# A nanobody interface on a Bacteroidota response regulatory domain

## The covered surface

The nanobody covered the exposed face of a helix and the neighboring strand on its target, a response regulatory domain-containing protein from Bacteroidota. This surface ran from hydrophobic side chains near the start of the helix to polar and acidic ones at its far end. Every structure and outcome described here was computed, and none was measured.

Target sequence: MNARKKILVVDDNSIHLFLIQSILLDKNYDVTVADHPQKAVELVKQNEYHLIILDIMMPDMDGFQFLDFKNTLELNKNTPVIIVSAKTDSWSIKSAFDKGASDYITKPIENEIVVRKVRDILRKH

Starting nanobody (VHH, 121 residues): QVQLVESGGGLVQAGGSLRLSCTASGYISDFNTMAWYRQAPGKERELVAAIFKDGEANYADSVKGRFTISRDNTKNTVSLQMDSLKPEDTAVYYCNAQNTYSRDGGSERFWGQGTQVTVSS

Predicted complex (target, then binder):
């Protein structure tokens, strides 16, 4: 009855994908990765996730456009999203929450921050 | 099933060098990343270095400039050249391979059994 929580990680940077994937696999999550926006779109159309971790800075699709698309889908419209970004100013963080992010991770990617924020989000849902 | 076999560990004096090697058996064209981790007694396992299919590499700060990871996709082998070794590098070193390509985009992760590296002062 306690299936692993399913997490989708979307980032076009191979190092960031690997780091987040590895952190979450260490905690026994079911991790799917997408290295470009088209793959992420196909995955959220076909699969329900408990959490999406999303790099906002992708070259072919603004991550906020991906958020808007996800929110149109029955499968994932209520799925929480954590934004990953290098931007640390309070305006950028507030803007992400105003656009529907559930939480925010600043780069550089740090193991304990990722673990804590993912755990806390999944506990609420 | 994928199996990873490490070799090249041993005992070496501080300032010396070792080369670790790891060979994957099975279908490796799907591995996006190969990596080395290490675990010292009483400590958590930590990433040492990772190398991607395209040859790009990432290193822990503690080993930059001293360690070099390399990969031979035709032989399914990842290697770690360790130079200027310090007693603090003493650990069991584990080979890792990860797929980022499954039918549904899921992850598969594989580990070797580990090889001991001991650096004496």
């Amino acid at each position: 009855m306690n299936a692993r929580k399913k997490i989708l990680v979307v980032d076009d940077n191979s190092i960031h994908l690997f780091l987040i994937q590895s952190i979450l696999l260490d905690k026994n999550y079911d991790v799917t990765v997408a290295d470009h926006p088209q793959k992420a779109v196909e995955l959220v159309k076909q699969n329900e996730y408990h959490l999406i971790i999303l790099d906002i800075m992708m070259p072919d699709m603004d991550g906020f456009q991906f958020l808007d698309f996800k929110n149109t889908l029955e499968l994932n419209k209520n799925t929480p999203v954590i934004i990953v970004s290098a931007k640390t100013d309070s305006w950028s963080i507030k803007s992400a929450f105003d656009k529907g992010a559930s939480d925010y991770i600043t780069k550089p990617i740090e193991n304990e921050i990722v673990v804590r924020k993912v755990r806390d989000i999944l506990r609420k849902h | 099933q994928v199996q990873l076999v490490e070799s090249g560990g041993g005992l070496v004096q501080a300032g010396g060098s070792l080369r670790l090697s790891c060979t994957a058996s099975g279908y490796i064209s799907d591995f996006n990343t190969m990596a080395w981790y290490r675990q010292a007694p009483g400590k958590e396992r930590e990433l040492v270095a990772a190398i991607f299919k395209d040859g790009e590499a990432n290193y822990a700060d503690s080993v930059k400039g001293r360690f070099t990871i390399s990969r031979d996709n035709t032989k399914n082998t990842v290697s770690l050249q360790m130079d200027s070794l310090k007693p603090e590098d003493t650990a069991v070193y584990y080979c890792n391979a990860q797929n980022t390509y499954s039918r549904d985009g899921g992850s598969e992760r594989f580990w070797g059994q580990g090889t001991q590296v001991t650096v004496s002062s």

Residues are numbered sequentially along each chain, without an antibody numbering scheme. In the starting model, binder Thr33 (CDR1), Leu47 (framework), Ala50 and Phe52 (CDR2), and Gln98 (CDR3) surrounded target Phe18. The rest of CDR3 reached across target Gln21, Leu25 and Asp26 to the strand carrying Val31 and Val33.

All substitutions were in the binder. Each variant was built on and compared with the reference, meaning the best design up to that point.

## CDR3 and the helix face

S107M caused a large predicted loss. Binder Ser107, in CDR3, had rested against target Gln21 and Leu25 and hydrogen-bonded to Gln21 and the backbone of Val31, while its own backbone also paired with Val31. With methionine, the complex could not be modelled reliably. A small hydroxyl-bearing residue probably suited this junction of helix and strand better than a long, nonpolar one.

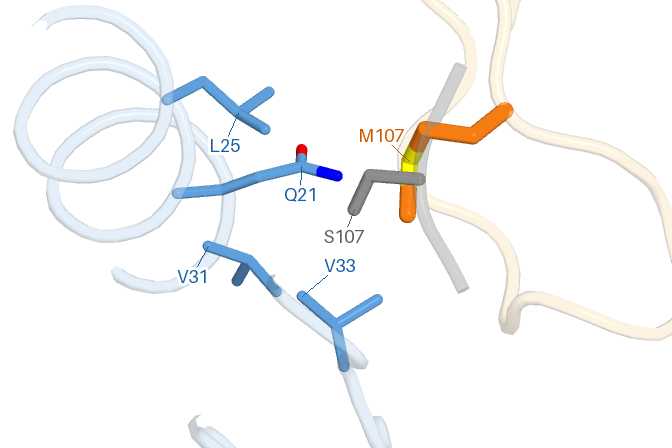
S107M is shown near target Gln21, Leu25, Val31 and Val33, with the old side chain in gray, the new one in orange and target residues in blue. In every panel, a dashed line is a polar contact in that particular model; the text counts only contacts that most of the models share.

With R109S, predicted binding was sharply reduced. Binder Arg109, late in CDR3, had lain against target Leu25 and formed a salt bridge with Asp26. Serine has neither the reach nor the charge for that pairing, and the variant had no dependable placement. The starting interface may have had too little support elsewhere to absorb the change.

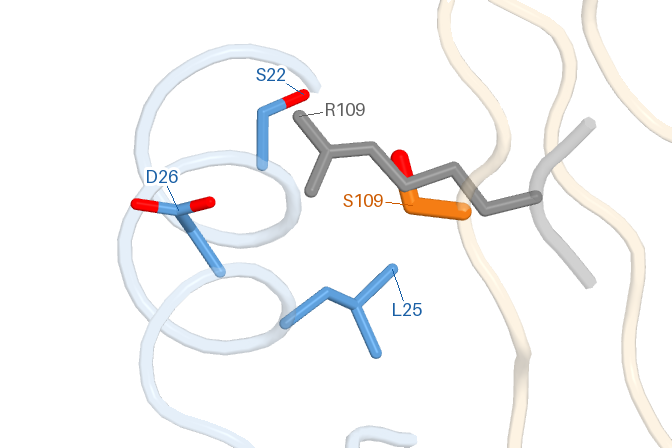
R109S is shown with target Ser22, Leu25 and Asp26.

T33V underperformed badly in silico. Binder Thr33 had touched target Phe18, and valine keeps its branched shape while replacing the hydroxyl with a methyl group. That might seem suitable beside an aromatic ring, yet no trustworthy complex emerged. The contacts did not explain the result.

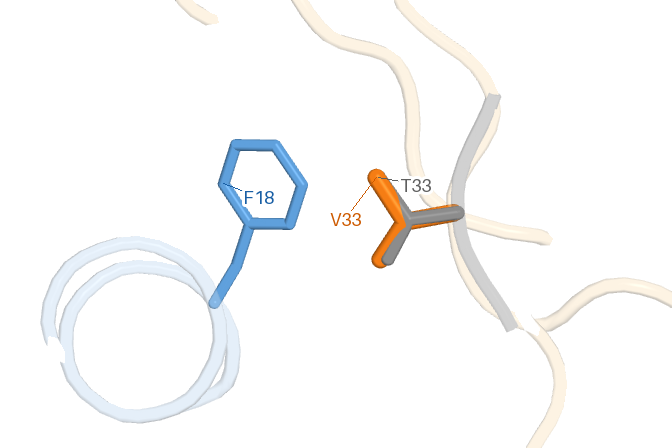
T33V is shown beside target Phe18, with the variant laid onto the earlier design's pose.

Y101D+R109K was predicted to be damaging. Binder Tyr101, in CDR3, had only grazed target Lys39, while Arg109 had engaged Leu25 and Asp26. Aspartate could in principle attract Lys39, and lysine retained the positive charge near Asp26, but the modelled placement was too uncertain to support either idea. This variant could not separate the two effects.

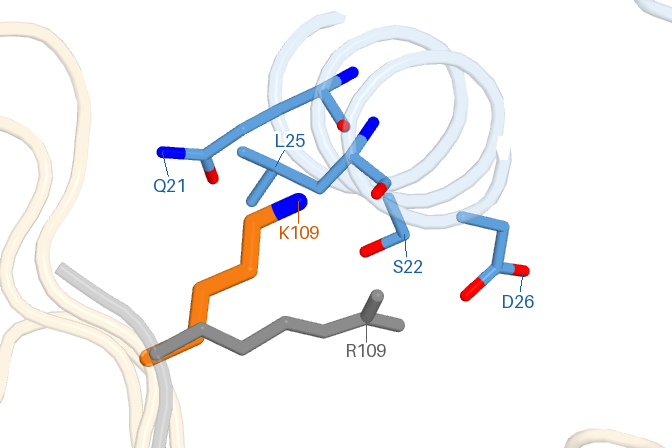
R109K is shown with target Gln21, Ser22, Leu25 and Asp26, with the variant superimposed on the earlier pose.

Q98E+R109S produced a large predicted loss. Binder Gln98 had contacted target Phe18 and hydrogen-bonded to Gln21 and Ser22. Glutamate put a charge beside that ring, serine removed the partner of target Asp26, and no reliable arrangement was found. Because R109S alone had already caused a large loss, little could be concluded about the glutamate.

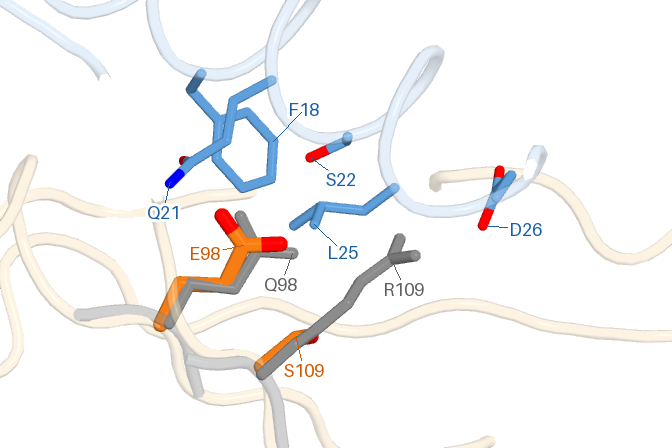
Q98E+R109S is shown with target Phe18, Gln21, Ser22, Leu25 and Asp26, with the variant overlaid on the earlier pose.

F52L was predicted to be severely damaging. Binder Phe52 had spanned target Ser14, Ile15 and Phe18 at the start of the helix, whereas the leucine variant could not be positioned with confidence. Leucine is hydrophobic but smaller and not flat, which suggested that the breadth of the ring mattered here.

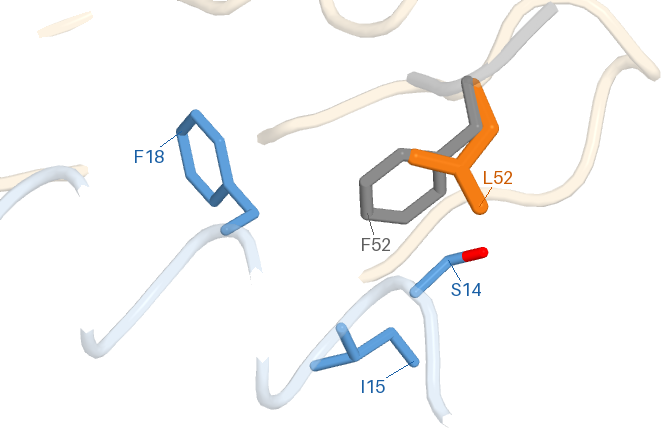
F52L is shown with target Ser14, Ile15 and Phe18, with the variant placed on the earlier pose.

Predicted binding fell steeply with G105K. Binder Gly105, in CDR3, had made only glancing contact with target Val31 and Thr32, and the lysine variant left the docking unresolved. A positive charge near target Lys39 could have been unfavorable, though there were no dependable contacts to confirm this.

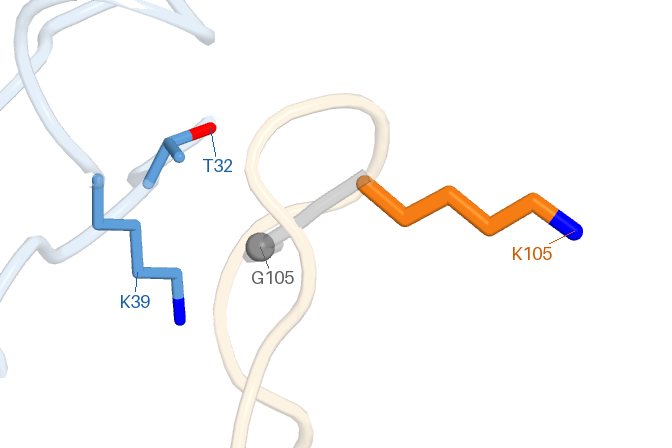
G105K is shown with target Thr32 and Lys39, with the variant aligned to the earlier pose.

N58P+R109K also underperformed by a wide margin in silico. Binder Asn58, in CDR2, had rested on target Ile15, and Arg109 had bridged to Asp26. Proline restricts the backbone and removes its amide hydrogen, so it may have distorted CDR2. With the lysine also present and no credible model of the complex, neither substitution could be singled out.

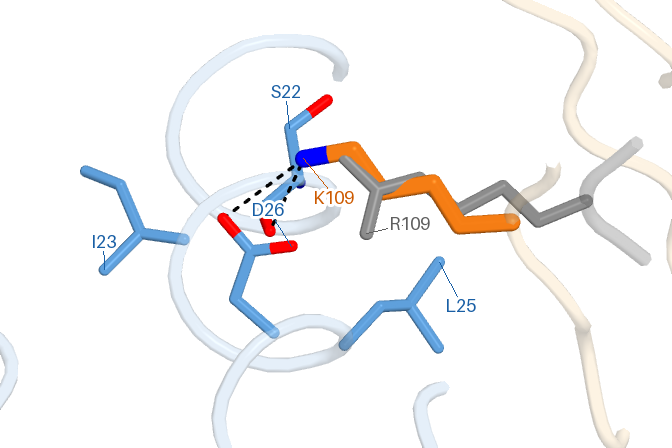
R109K is shown with target Ser22, Ile23, Leu25 and Asp26.

## The base of CDR3 and the strand edge

Q98I outperformed the starting design in silico. Binder Ile98 gave up the glutamine's hydrogen bonds to target Gln21 and Ser22, and instead made nonpolar contact with Phe18 and Gln21. Nearby, binder Thr100 gained a hydrogen bond to Gln21 as the Asn99 backbone lost one. A branched hydrophobic side chain apparently suited the edge of Phe18 better than an amide, perhaps because exposed hydrogen bonds must compete with water. This variant became the reference.

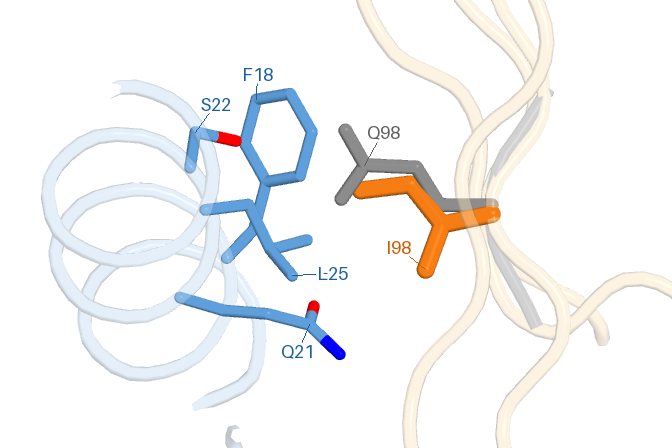
Q98I is shown with target Phe18, Gln21, Ser22 and Leu25.

G105L brought a large predicted loss. In the new reference, binder Gly105 had formed a backbone-to-backbone hydrogen bond with target Val33. Leu105 kept no consistent contact with the target, and the nanobody docked differently. Leucine may have disturbed this turn of the loop without offering a compensating contact, so the substitution was dropped.

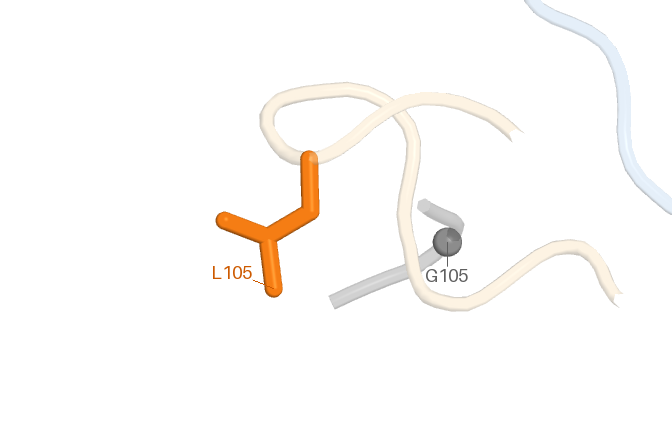
G105L is shown with the old binder laid onto the new pose, where no target residue lies close enough to be drawn.

G106R improved predicted binding. Binder Gly106, in CDR3, had only skimmed target Val31 and Thr32, while arginine reached a salt bridge with Asp30 on the strand. It also came close to the like charge of target Arg4, but the attraction seemed to outweigh that repulsion. The reference now carried Q98I+G106R.

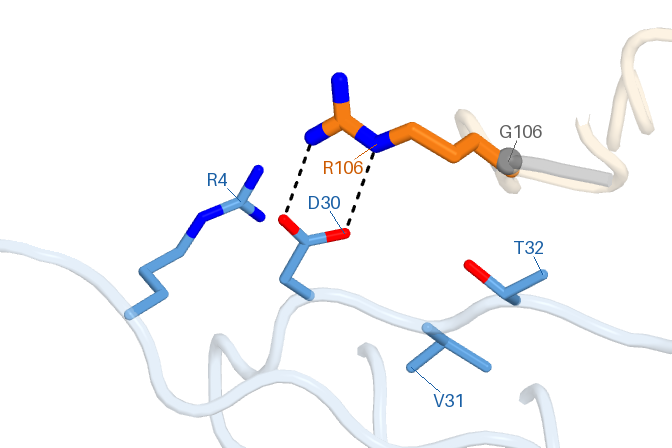
G106R is shown with target Arg4, Asp30, Val31 and Thr32.

R109S, made on this reference, was predicted to be tolerated, with essentially no change. Binder Ser109 still touched target Leu25 but lost the salt bridge to Asp26, and binder Ile98 picked up a contact with Leu25. The same substitution had been very damaging in the starting design, which suggested that Ile98 and Arg106 together made the interface less dependent on this position. With no predicted gain, Arg109 stayed.

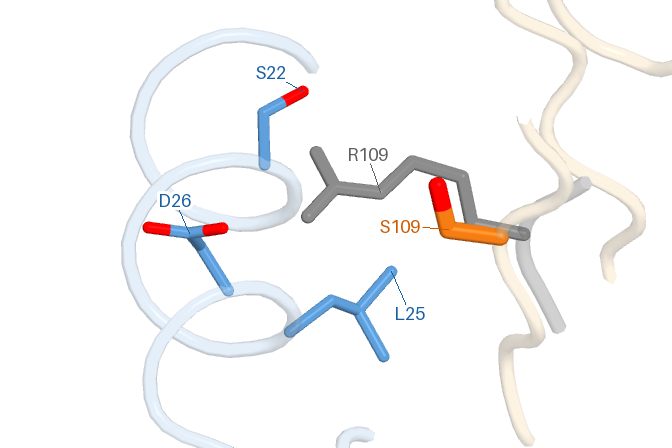
R109S is shown with target Ser22, Leu25 and Asp26.

## The helix face and its flanks

With A50F, predicted binding was greatly reduced. Binder Ala50 had sat directly against target Phe18, and the phenylalanine variant yielded no convincing complex. The likely reason was crowding, since the small alanine left room for the target's ring and a second ring would compete for that space.

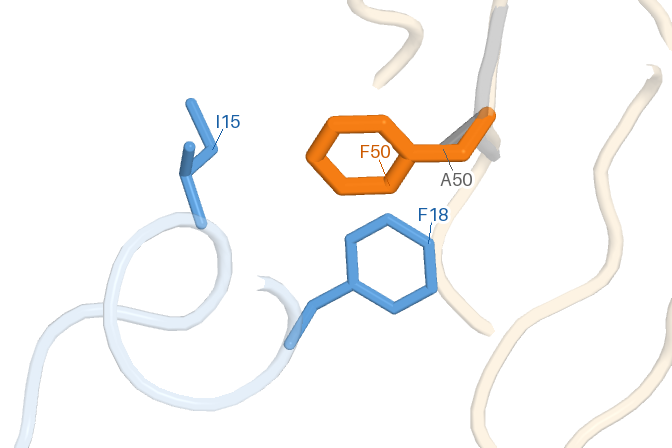
A50F is shown with target Ile15 and Phe18, with the variant set onto the earlier pose.

R109K, this time alone, underperformed the reference in silico. Binder Lys109 kept both the contact with target Leu25 and the salt bridge to Asp26, and added a hydrogen bond to the Ser22 backbone. Binder Tyr37, in the framework, also came against Phe18. These contacts did not account for the loss, and since serine had been tolerated on the same reference, positive charge alone was a poor guide to this position.

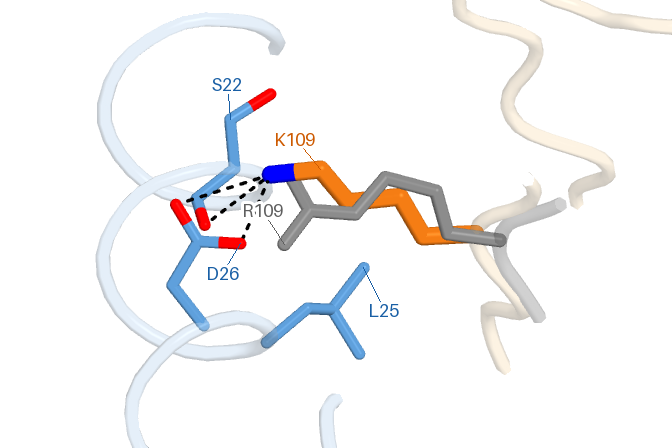
R109K is shown with target Ser22, Leu25 and Asp26.

I98M+D104Q resulted in a predicted loss. Binder Met98 retained isoleucine's contacts with target Phe18 and Gln21 and extended to Leu25. In the same loop, Asp104 had brushed target Thr32 and Leu43, whereas Gln104 made no persistent contact. Binder Tyr37 gained a hydrogen bond to target Ser22, but Ser107 no longer packed against Gln21. The more flexible methionine or the missing negative charge may have loosened CDR3, and the two could not be told apart.

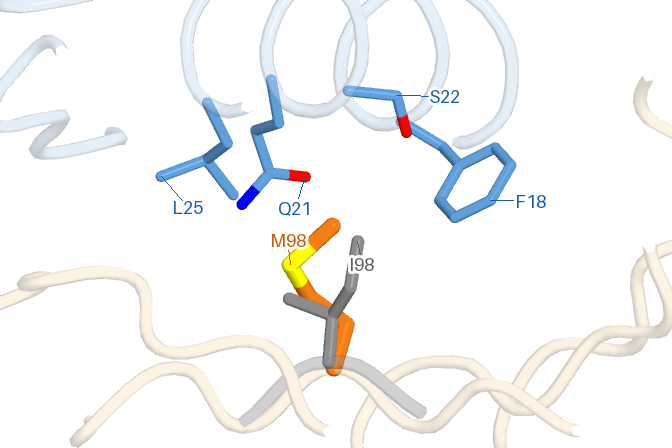
I98M is shown with target Phe18, Gln21, Ser22 and Leu25.

N58Y+G105Y was predicted to be advantageous. Binder Tyr58 kept asparagine's contact with target Ile15 and added Leu19, covering more of the hydrophobic helix face. Binder Tyr105 preserved the backbone hydrogen bond to target Val33 and lay against Lys39 and Leu43. Its flat ring may have found support there that lysine and leucine had not, although those were tried on earlier references. Neither tyrosine was tested alone, so the predicted gain belonged to the pair, and both were carried forward.

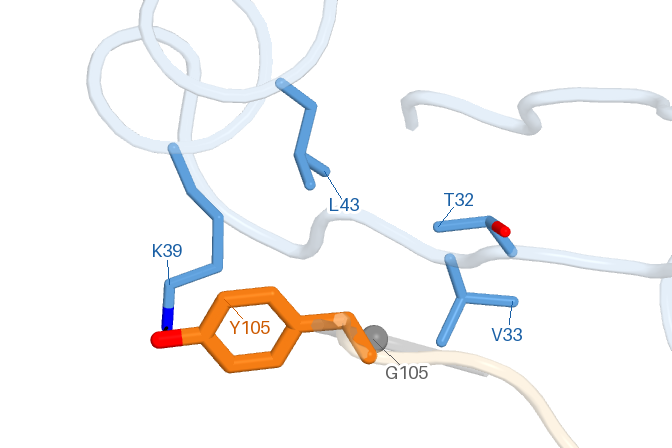
G105Y is shown with target Thr32, Val33, Lys39 and Leu43.

## The resulting interface

The best design overall carried N58Y+Q98I+G105Y+G106R. It outperformed the starting nanobody by a wide margin in silico, and its interface was modelled with confidence.

Final nanobody: QVQLVESGGGLVQAGGSLRLSCTASGYISDFNTMAWYRQAPGKERELVAAIFKDGEAYYADSVKGRFTISRDNTKNTVSLQMDSLKPEDTAVYYCNAINTYSRDYRSERFWGQGTQVTVSS

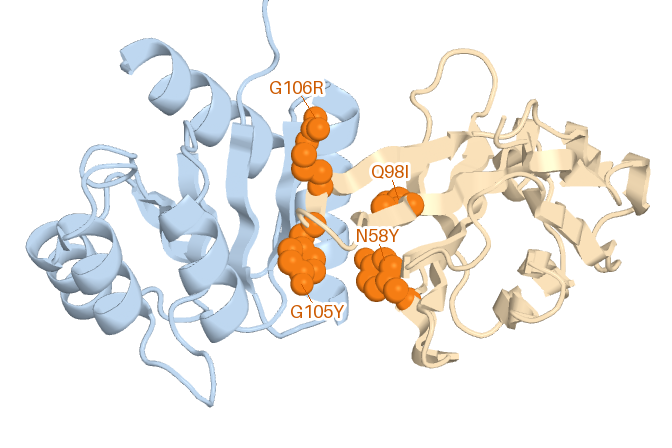
The whole final complex is shown with the target in pale blue, the binder in pale orange and the side chains that differ from the start as orange spheres.

## What the target wants from a binder

On the helix, the predictions favored a close-fitting, largely hydrophobic enclosure for target Phe18. It was formed by binder Thr33 and Leu47, a small Ala50, an aromatic Phe52 and a branched, nonpolar Ile98. Binder Tyr58 extended the coverage over target Ile15 and Leu19.

Along the strand, they favored backbone pairing with target Val31 and Val33, a small hydrogen-bonding serine at binder position 107, and an arginine at 106 reaching target Asp30. Tyrosine at 105, favored together with Tyr58, covered target Lys39 and Leu43. At binder position 109, arginine facing target Asp26 was the safest choice, with serine tolerated only once Ile98 and Arg106 were in place.

The predictions argued against bulky replacements at binder positions 50 and 107, and against leucine at 52 and lysine or leucine at 105. Even the conservative-looking T33V and R109K were disfavored, so neither similar chemistry nor extra contacts guaranteed that predicted binding would hold.